Student: The target is the relaxosome protein TraM from Enterobacteriaceae.

Target sequence: MPKIQVYVNNAALDKINDIVEEKRQGGASMQDASISSTASMLIELGIRVYCIQLERGQGGFNQAEFNRTMLEYMVKTNSISNELLKLAVKGNLSQEELTHMKLRIRDHAATELERFYPQVQDDEA

Starting minibinder: DGFYRLMSPGQQRLYREARRLVELPPTEAVLDAIADLFDQMARSSRSPQQAAAVYIGAGVVKARFLDRLEEARAQ

Computed backbone of the complex, before any changes:
Amino acid sequence: MPKIQVYVNNAALDKINDIVEEKRQGGASMQDASISSTASMLIELGIRVYCIQLERGQGGFNQAEFNRTMLEYMVKTNSISNELLKLAVKGNLSQEELTHMKLRIRDHAATELERFYPQVQDDEA
Amino acid sequence: DGFYRLMSPGQQRLYREARRLVELPPTEAVLDAIADLFDQMARSSRSPQQAAAVYIGAGVVKARFLDRLEEARAQ
Repeated sequence: MPKIQVYVNNAALDKINDIVEEKRQGGASMQDASISSTASMLIELGIRVYCIQLERGQGGFNQAEFNRTMLEYMVKTNSISNELLKLAVKGNLSQEELTHMKLRIRDHAATELERFYPQVQDDEA
Repeated sequence: DGFYRLMSPGQQRLYREARRLVELPPTEAVLDAIADLFDQMARSSRSPQQAAAVYIGAGVVKARFLDRLEEARAQ
């Protein structure tokens, strides 16, 4: 049986130890409930999950790609809004027009937040 | 705010400066200074999470800038 050496973070090691202890409390032998046997089982499970995810590539959710896309459009939206605010500073928008714009933005944000975070207190415009 | 806690101490200092600047009269010079502070914060980000926190902060300050502009036009 081949051996490999890997670095694991403390959280992963803590979880492995929790699983070992749970197995021993369930009556498993010291050999069947070891750090080594538990880590080997988790690696085999991880390989199966990884291969399933590759087979599901079409339509599968990729958190890292989603986060990258979110950041990309946060950057682009920030740049667009900077340019538009410069025009607003130079322009002839009245107080009334700015108030209506501000209220539309606030109302839209509140509506979107309510869909995902009901009962959120909104103290700011 | 969760995003502020993701910022580094240096980014937090620049963010507080932006929060002070937005209370000045809402001129193009003030807007440019604020944008420059957020550009500095963004360039110093070491993770996507830190960068995202900076852009959330930019949104907060720009919303306040709009309030300041509304107030200035009332005068």

Tutor: All structures and binding outcomes here are computed predictions, not measurements.

Student: The first trial changes the binder's Ala35 to Leu and Phe65 to Val. Is this variant a stronger binder?

Tutor: Yes, it is predicted to be stronger, and becomes the incumbent, our best so far. In helix 3, Ala35 only grazes target Asn82, whereas the longer leucine rests against Asn82 and Lys86. In helix 4, position 65 trades target Val89 for Leu85, while binder Leu31 picks up Val89. Salt bridges to target Lys86 and Lys90 disappear, so better packing may outweigh them.

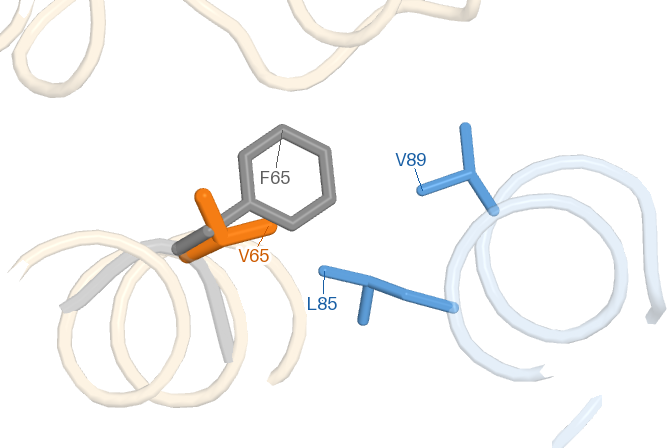
Phe65 to Val beside target Leu85 and Val89, with the old side chain gray, the new one orange and the target's residues blue. Each close-up shows one of several predicted models, with close polar atoms joined by dashes; the text goes by what most predictions agree on, which may be fewer bonds.

Student: I'm curious whether Ile56 to Tyr with Arg73 to Thr holds the target more firmly than the incumbent does.

Tutor: No, far less firmly in the prediction, which finds no reliable pose. In the incumbent's helix 4, Ile56 touches target Met74, and Arg73 hydrogen-bonds to the backbone of target Val89, Gly91 and Leu93, where a helix gives way to a loop. Threonine is probably too short for that job, though tyrosine may contribute to the loss.

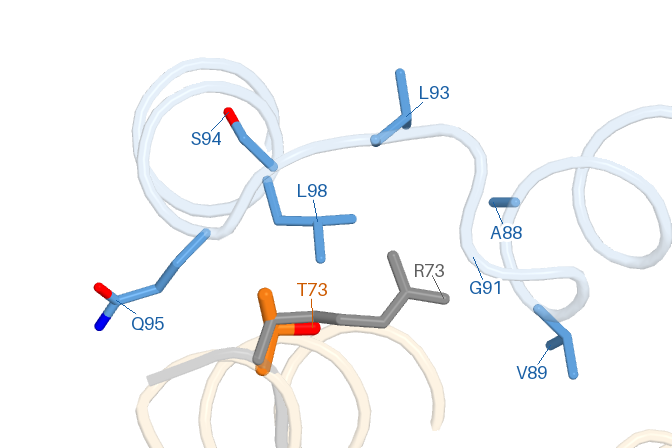
Arg73 to Thr near target Val89, Gly91 and Leu93.

Student: How would Thr27 to Ile with Glu70 to Gln change engagement with the target?

Tutor: It weakens predicted engagement and leaves the pose uncertain. Thr27, in a binder loop, only brushes target Val89. Glu70, in helix 4, hydrogen-bonds to target Thr99 and pairs with Lys102. Neutral glutamine cannot form that salt bridge, but either replacement could be responsible.

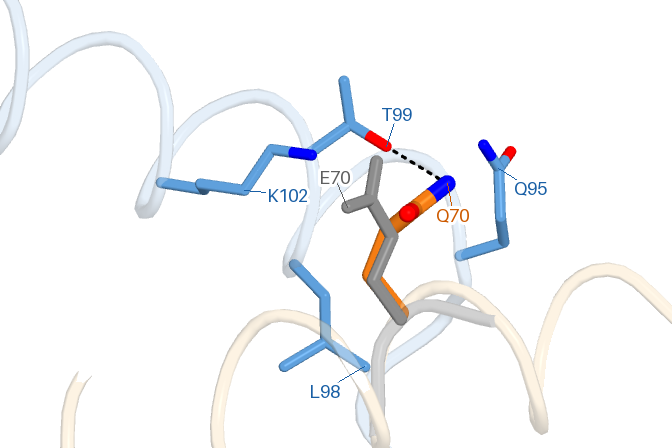
Glu70 to Gln near target Leu98, Thr99 and Lys102.

Student: Does Leu66 to Met with Arg73 to Ser make a stronger binder?

Tutor: No, a weaker one is predicted. Position 66, in helix 4, shifts from target Lys102 to Leu85 and Met101. Ser73 hydrogen-bonds to the backbone of target Gln95 but lacks arginine's bonds to Val89, Gly91 and Leu93, which is a plausible cost.

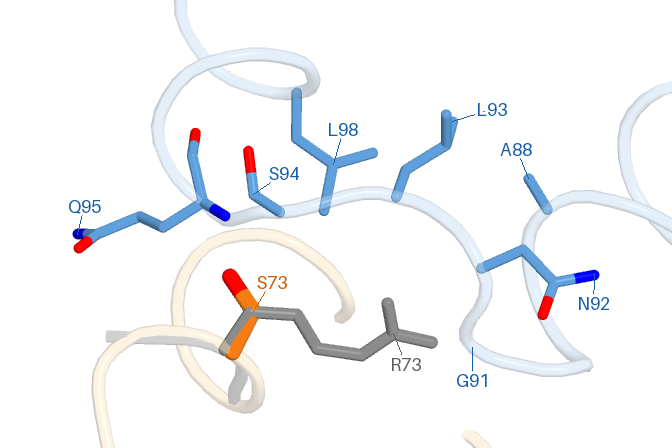
Arg73 to Ser near target Gly91, Leu93 and Gln95.

Student: Would Pro26 to Val with Glu70 to Ile hold the target more firmly?

Tutor: Yes, the model suggests so, and this becomes the incumbent. Loop residue Val26 settles against target Val89, which proline hardly reaches. Ile70 gives up glutamate's polar bonds but lies against target Leu98, Thr99 and Lys102, and binder Leu66 gains Leu98. The added nonpolar contact seems to repay the lost salt bridge, although the replacements share the credit.

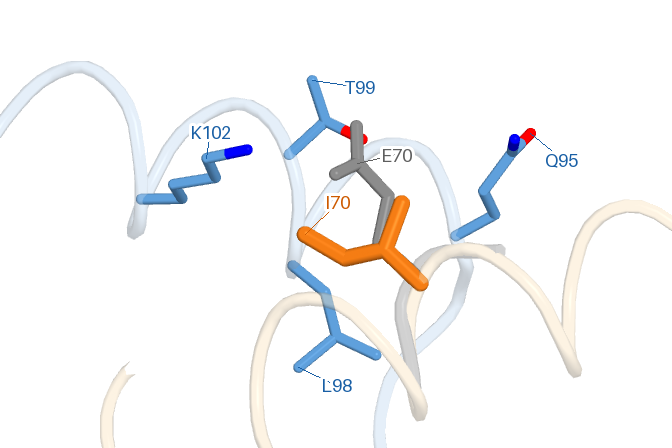
Glu70 to Ile beside target Leu98, Thr99 and Lys102.

Student: How would Arg73 to Tyr alone affect engagement?

Tutor: It greatly weakens predicted engagement. Tyrosine touches target Ser94, Gln95 and Leu98 and keeps the backbone bond to Leu93, but loses those to Ala88 and Val89. Binder Leu69 also parts from target Leu98. Backbone carbonyls at a helix end welcome a positive group with several hydrogen-bond donors, which probably explains why a ring is a poor substitute.

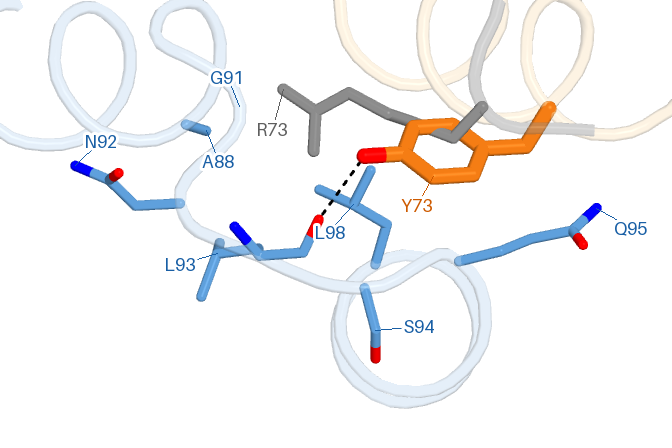
Arg73 to Tyr near target Ala88, Leu93, Ser94 and Gln95.

Student: Is the variant with Leu31 to Glu and Ile70 to Tyr stronger?

Tutor: No, it is predicted to be much weaker, with no trustworthy placement. Leu31, in helix 3, covers target Leu85, Lys86 and Val89, so glutamate would bring charge to a largely greasy patch. Tyrosine might also crowd the space Ile70 occupies beside target Leu98.

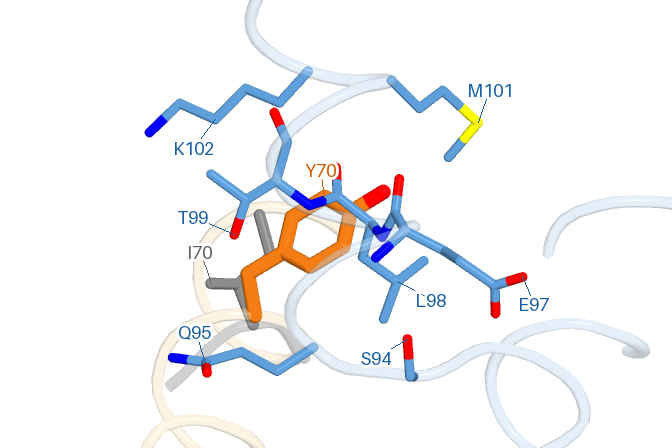
Ile70 to Tyr, laid onto the earlier design's pose, near target Leu98, Thr99 and Lys102.

Student: I wonder whether Tyr55 to Ala with Leu66 to Gly gives a firmer hold.

Tutor: No, the computed hold is far looser, and the pose is unresolved. Tyr55, in helix 4, spans target Leu71, Met74, Val75 and Asn78, while Leu66 meets Leu98 and Lys102. Both replacements strip away packing surface, and glycine may also destabilize the helix.

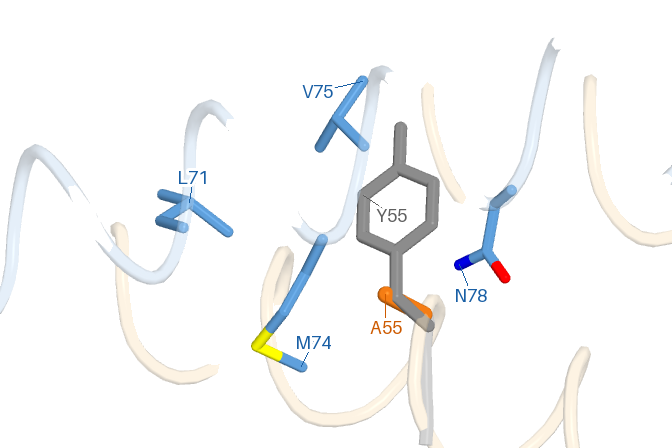
Tyr55 to Ala near target Leu71, Met74, Val75 and Asn78.

Student: What would Leu66 to Arg with Leu69 to Val do to engagement?

Tutor: They are expected to weaken it. Arg66 loses target Leu98 and puts a positive charge near Lys102, inviting repulsion. Further along helix 4, the shorter Val69 keeps target Val89 and Leu98 but no longer reaches Ala88. Either could hurt.

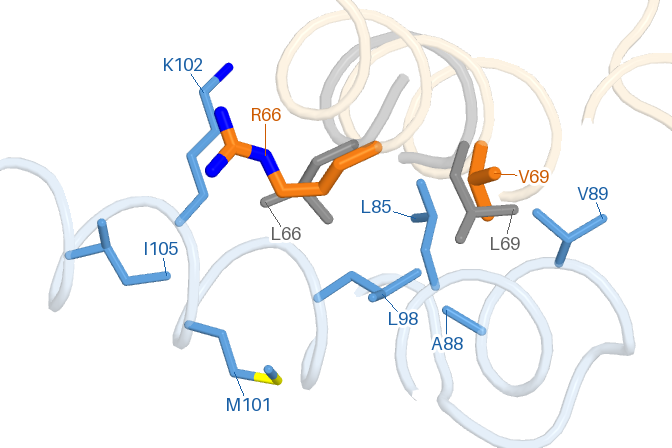
Leu69 to Val and Leu66 to Arg near target Ala88, Val89, Leu98 and Lys102.

Student: Does Leu31 to Phe with Arg73 to Gln bind more strongly?

Tutor: No, much more weakly, by prediction. Phe31 meets the same target residues as leucine, though binder Leu35 loses target Lys86 and Leu69 loses Leu98. Gln73 keeps the backbone bond to target Leu93 but drops Ala88 and Val89. That echoes tyrosine, pointing to the missing arginine without clearing phenylalanine.

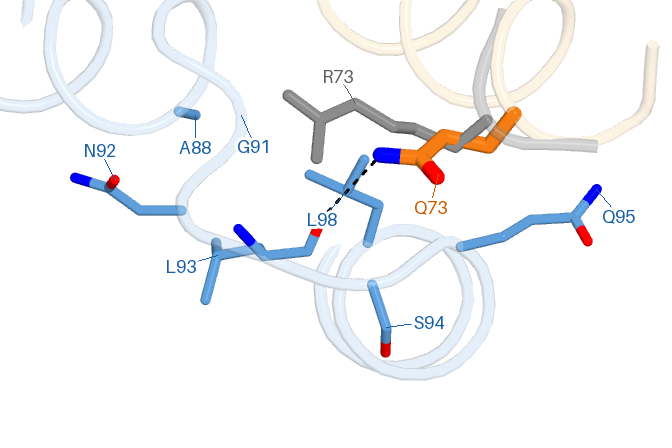
Arg73 to Gln near target Ala88, Leu93 and Gln95.

Student: Would Leu66 to Phe on its own hold the target more firmly?

Tutor: Yes, more firmly in the model, and it is the new incumbent. Phenylalanine keeps target Leu98 and Lys102 and adds Met101, though binder Ile70 lets go of target Thr99. The broad ring probably fills this nonpolar space better, and methionine is a favorable partner for aromatic rings.

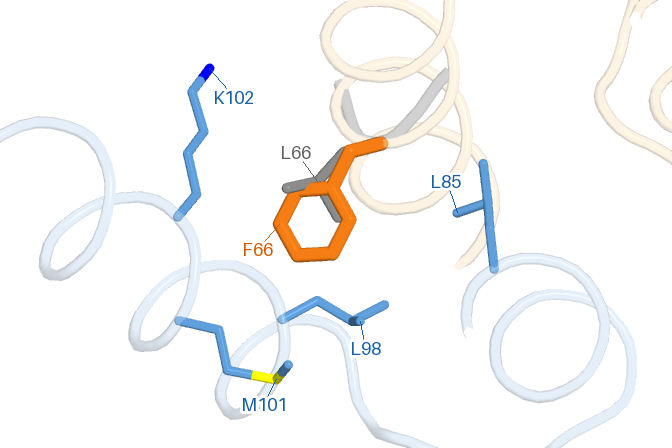
Leu66 to Phe beside target Leu98, Met101 and Lys102.

Student: How would Ala51 to Leu with Arg73 to Leu alter engagement?

Tutor: Predicted engagement falls sharply. Leu73 still touches target Gln95, but its side chain cannot hydrogen-bond, so arginine's backbone bonds vanish. Leu51, early in helix 4, meets target Leu71 just as alanine does, while binder Tyr55 loses target Leu71 and Met74. Both ends of the helix may suffer.

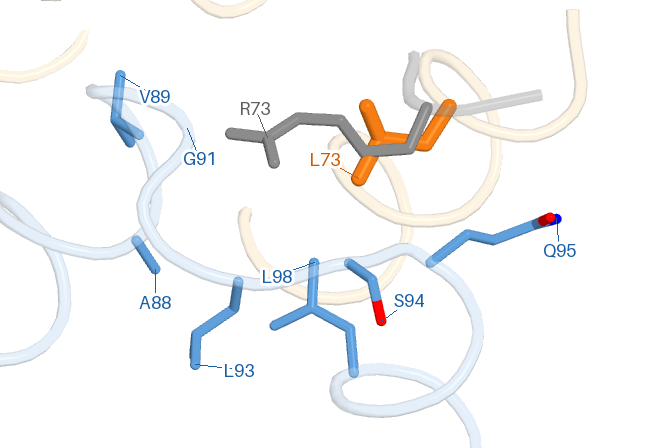
Arg73 to Leu near target Ala88, Val89, Gly91, Leu93 and Gln95.

Student: Is the variant with Ala51 to Tyr and Asp67 to Glu a stronger binder?

Tutor: No, it is modelled as far weaker. Tyr51 adds target Val75 to Leu71, but binder Tyr55 again loses Leu71 and Met74, and Ile56 loses Met74 too. Bulk at 51 may wedge the helices apart. Nearer the other end of helix 4, Glu67 touches target Lys102 without aspartate's salt bridge, another possible cost.

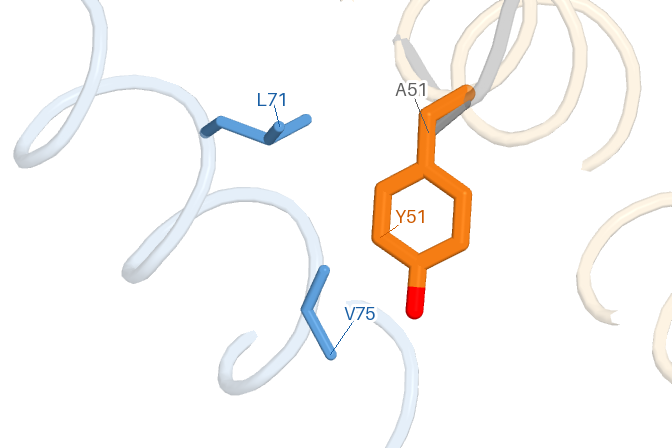
Ala51 to Tyr beside target Leu71 and Val75.

Student: I'd like to know whether Phe66 to Leu with Leu69 to Met holds more firmly.

Tutor: No, less firmly, the prediction says. Leu66 gives up target Met101, undoing the earlier gain. Met69 keeps leucine's partners, target Ala88, Val89 and Leu98, but binder Arg73 loses its bonds to Ala88 and Val89, and Val26 loses Val89. Methionine's own effect is unclear.

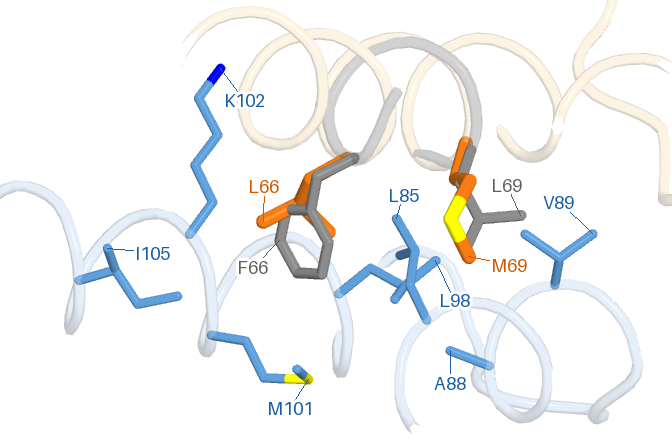
Leu69 to Met and Phe66 to Leu near target Ala88, Val89, Leu98 and Met101.

Student: How would Arg19 to Glu with Tyr55 to Ile change engagement?

Tutor: They strengthen predicted engagement, and both carry forward in the incumbent. Position 19, in helix 2, has no consistent target contact either way. Ile55 keeps target Met74, Val75 and Asn78 but drops Leu71, and binder Ile56 loses Met74. The contacts don't explain this gain; a compact side chain may sit better, or the charge reversal may help indirectly.

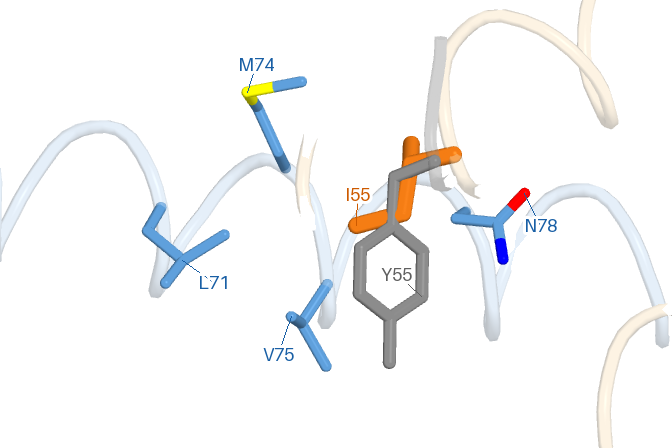
Tyr55 to Ile near target Leu71, Met74, Val75 and Asn78.

Student: Does Leu35 to Asp with Ile56 to Lys give a stronger binder?

Tutor: No, a much weaker one is predicted. Asp35 and binder Asp32 both form salt bridges with target Lys86, but leucine's packing against Asn82 and Lys86 is gone. Lys56, like isoleucine, only skims target Met74. Exposed charge pairs may be a poor trade for that packing, though the lysine could also matter.

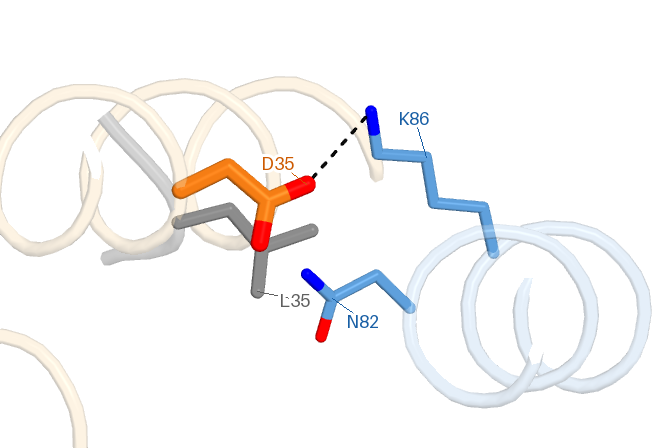
Leu35 to Asp beside target Asn82 and Lys86.

Student: Would Ala74 to Leu, at the binder's tail, hold the target more firmly?

Tutor: No, the computed hold is less firm. Leucine leans on target Gln95, which alanine scarcely touches, but the backbone hydrogen bond between binder Ile70 and Gln95 disappears. The extra bulk may disturb a more useful interaction than it supplies.

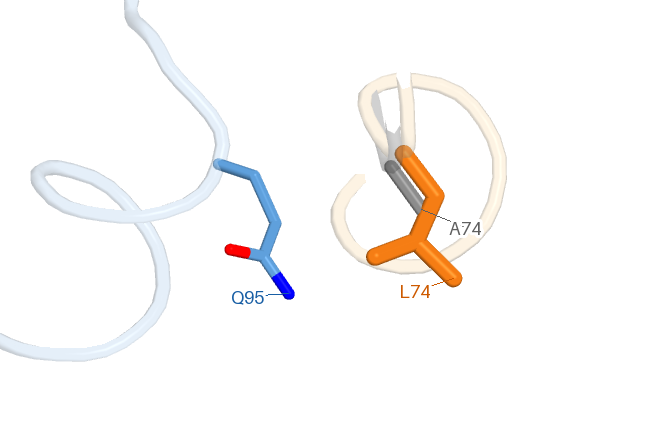
Ala74 to Leu beside target Gln95.

Student: How would Leu69 to Glu with Arg73 to Gln affect engagement?

Tutor: It is predicted to weaken greatly, with no dependable pose. Leu69 nestles among target Ala88, Val89 and Leu98, where burying a charge should be costly. Glutamine is also unlikely to reproduce arginine's bonds to the neighboring target backbone.

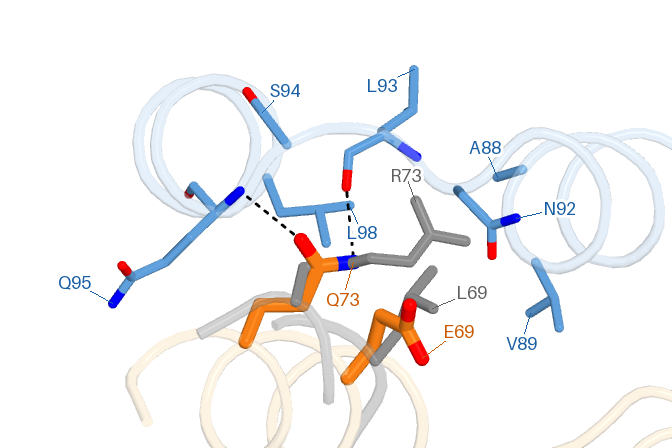
Arg73 to Gln and Leu69 to Glu near target Ala88, Val89, Leu93 and Leu98.

Student: Is the variant with Lys62 to Arg and Val65 to Leu stronger?

Tutor: No, it is predicted to be weaker. Lys62, midway along helix 4, hydrogen-bonds to target Asn78, Ser81 and Asn82, and to Asn78's backbone. Arginine loses the Ser81 and backbone bonds. Leu65 meets target Leu85 as valine does, and binder Ile70 loses its bond to target Gln95. Lysine's compact tip may fit this polar cluster better, but the replacements aren't separated.

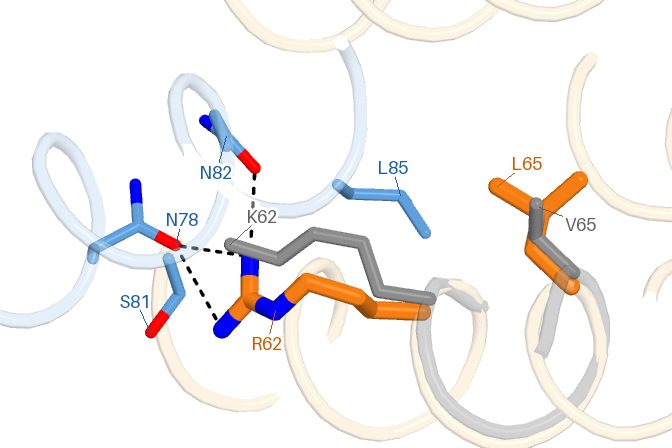
Lys62 to Arg and Val65 to Leu near target Asn78, Ser81, Asn82 and Leu85.

Student: Which design is best overall?

Tutor: The incumbent carrying Glu19, Val26, Leu35, Ile55, Val65, Phe66 and Ile70. It is predicted to bind far better than the start, with a confidently modelled interface.

Final sequence: DGFYRLMSPGQQRLYREAERLVELPVTEAVLDAILDLFDQMARSSRSPQQAAAVIIGAGVVKARVFDRLIEARAQ

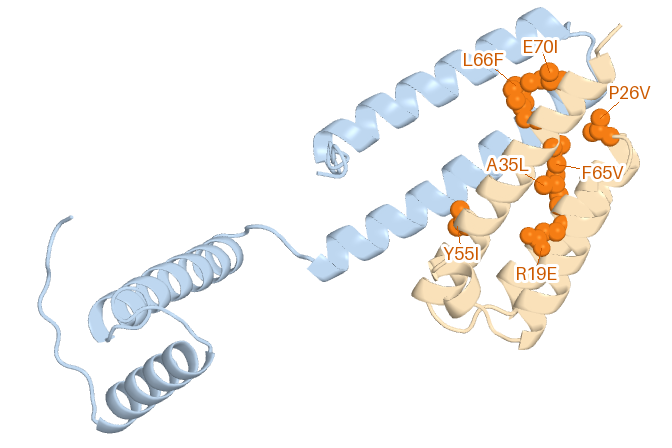
The final complex, with the target pale blue, the binder pale orange and side chains that differ from the start as orange spheres.

Student: So what does this target want from a binder?

Tutor: The predictions favor nonpolar packing held by well-placed hydrogen bonds. The clearest single-replacement evidence supports Arg73, bonding to the target backbone from Ala88 to Leu93, and an aromatic Phe66 against target Leu98, Met101 and Lys102.

Paired trials suggest aliphatic side chains at binder positions 26, 31, 35, 65, 69 and 70, covering target Leu85, Lys86, Ala88, Val89 and Leu98, and at 55, against Met74 and Val75. They also support keeping Lys62 for target Asn78, Ser81 and Asn82, and Asp67 for Lys102.

The predictions argue against replacing Arg73 or enlarging Ala74 and, less directly, against bulk at 51, acidic residues at 31, 35 or 69, positive charge at 66, and paring 55 and 66 down to tiny side chains.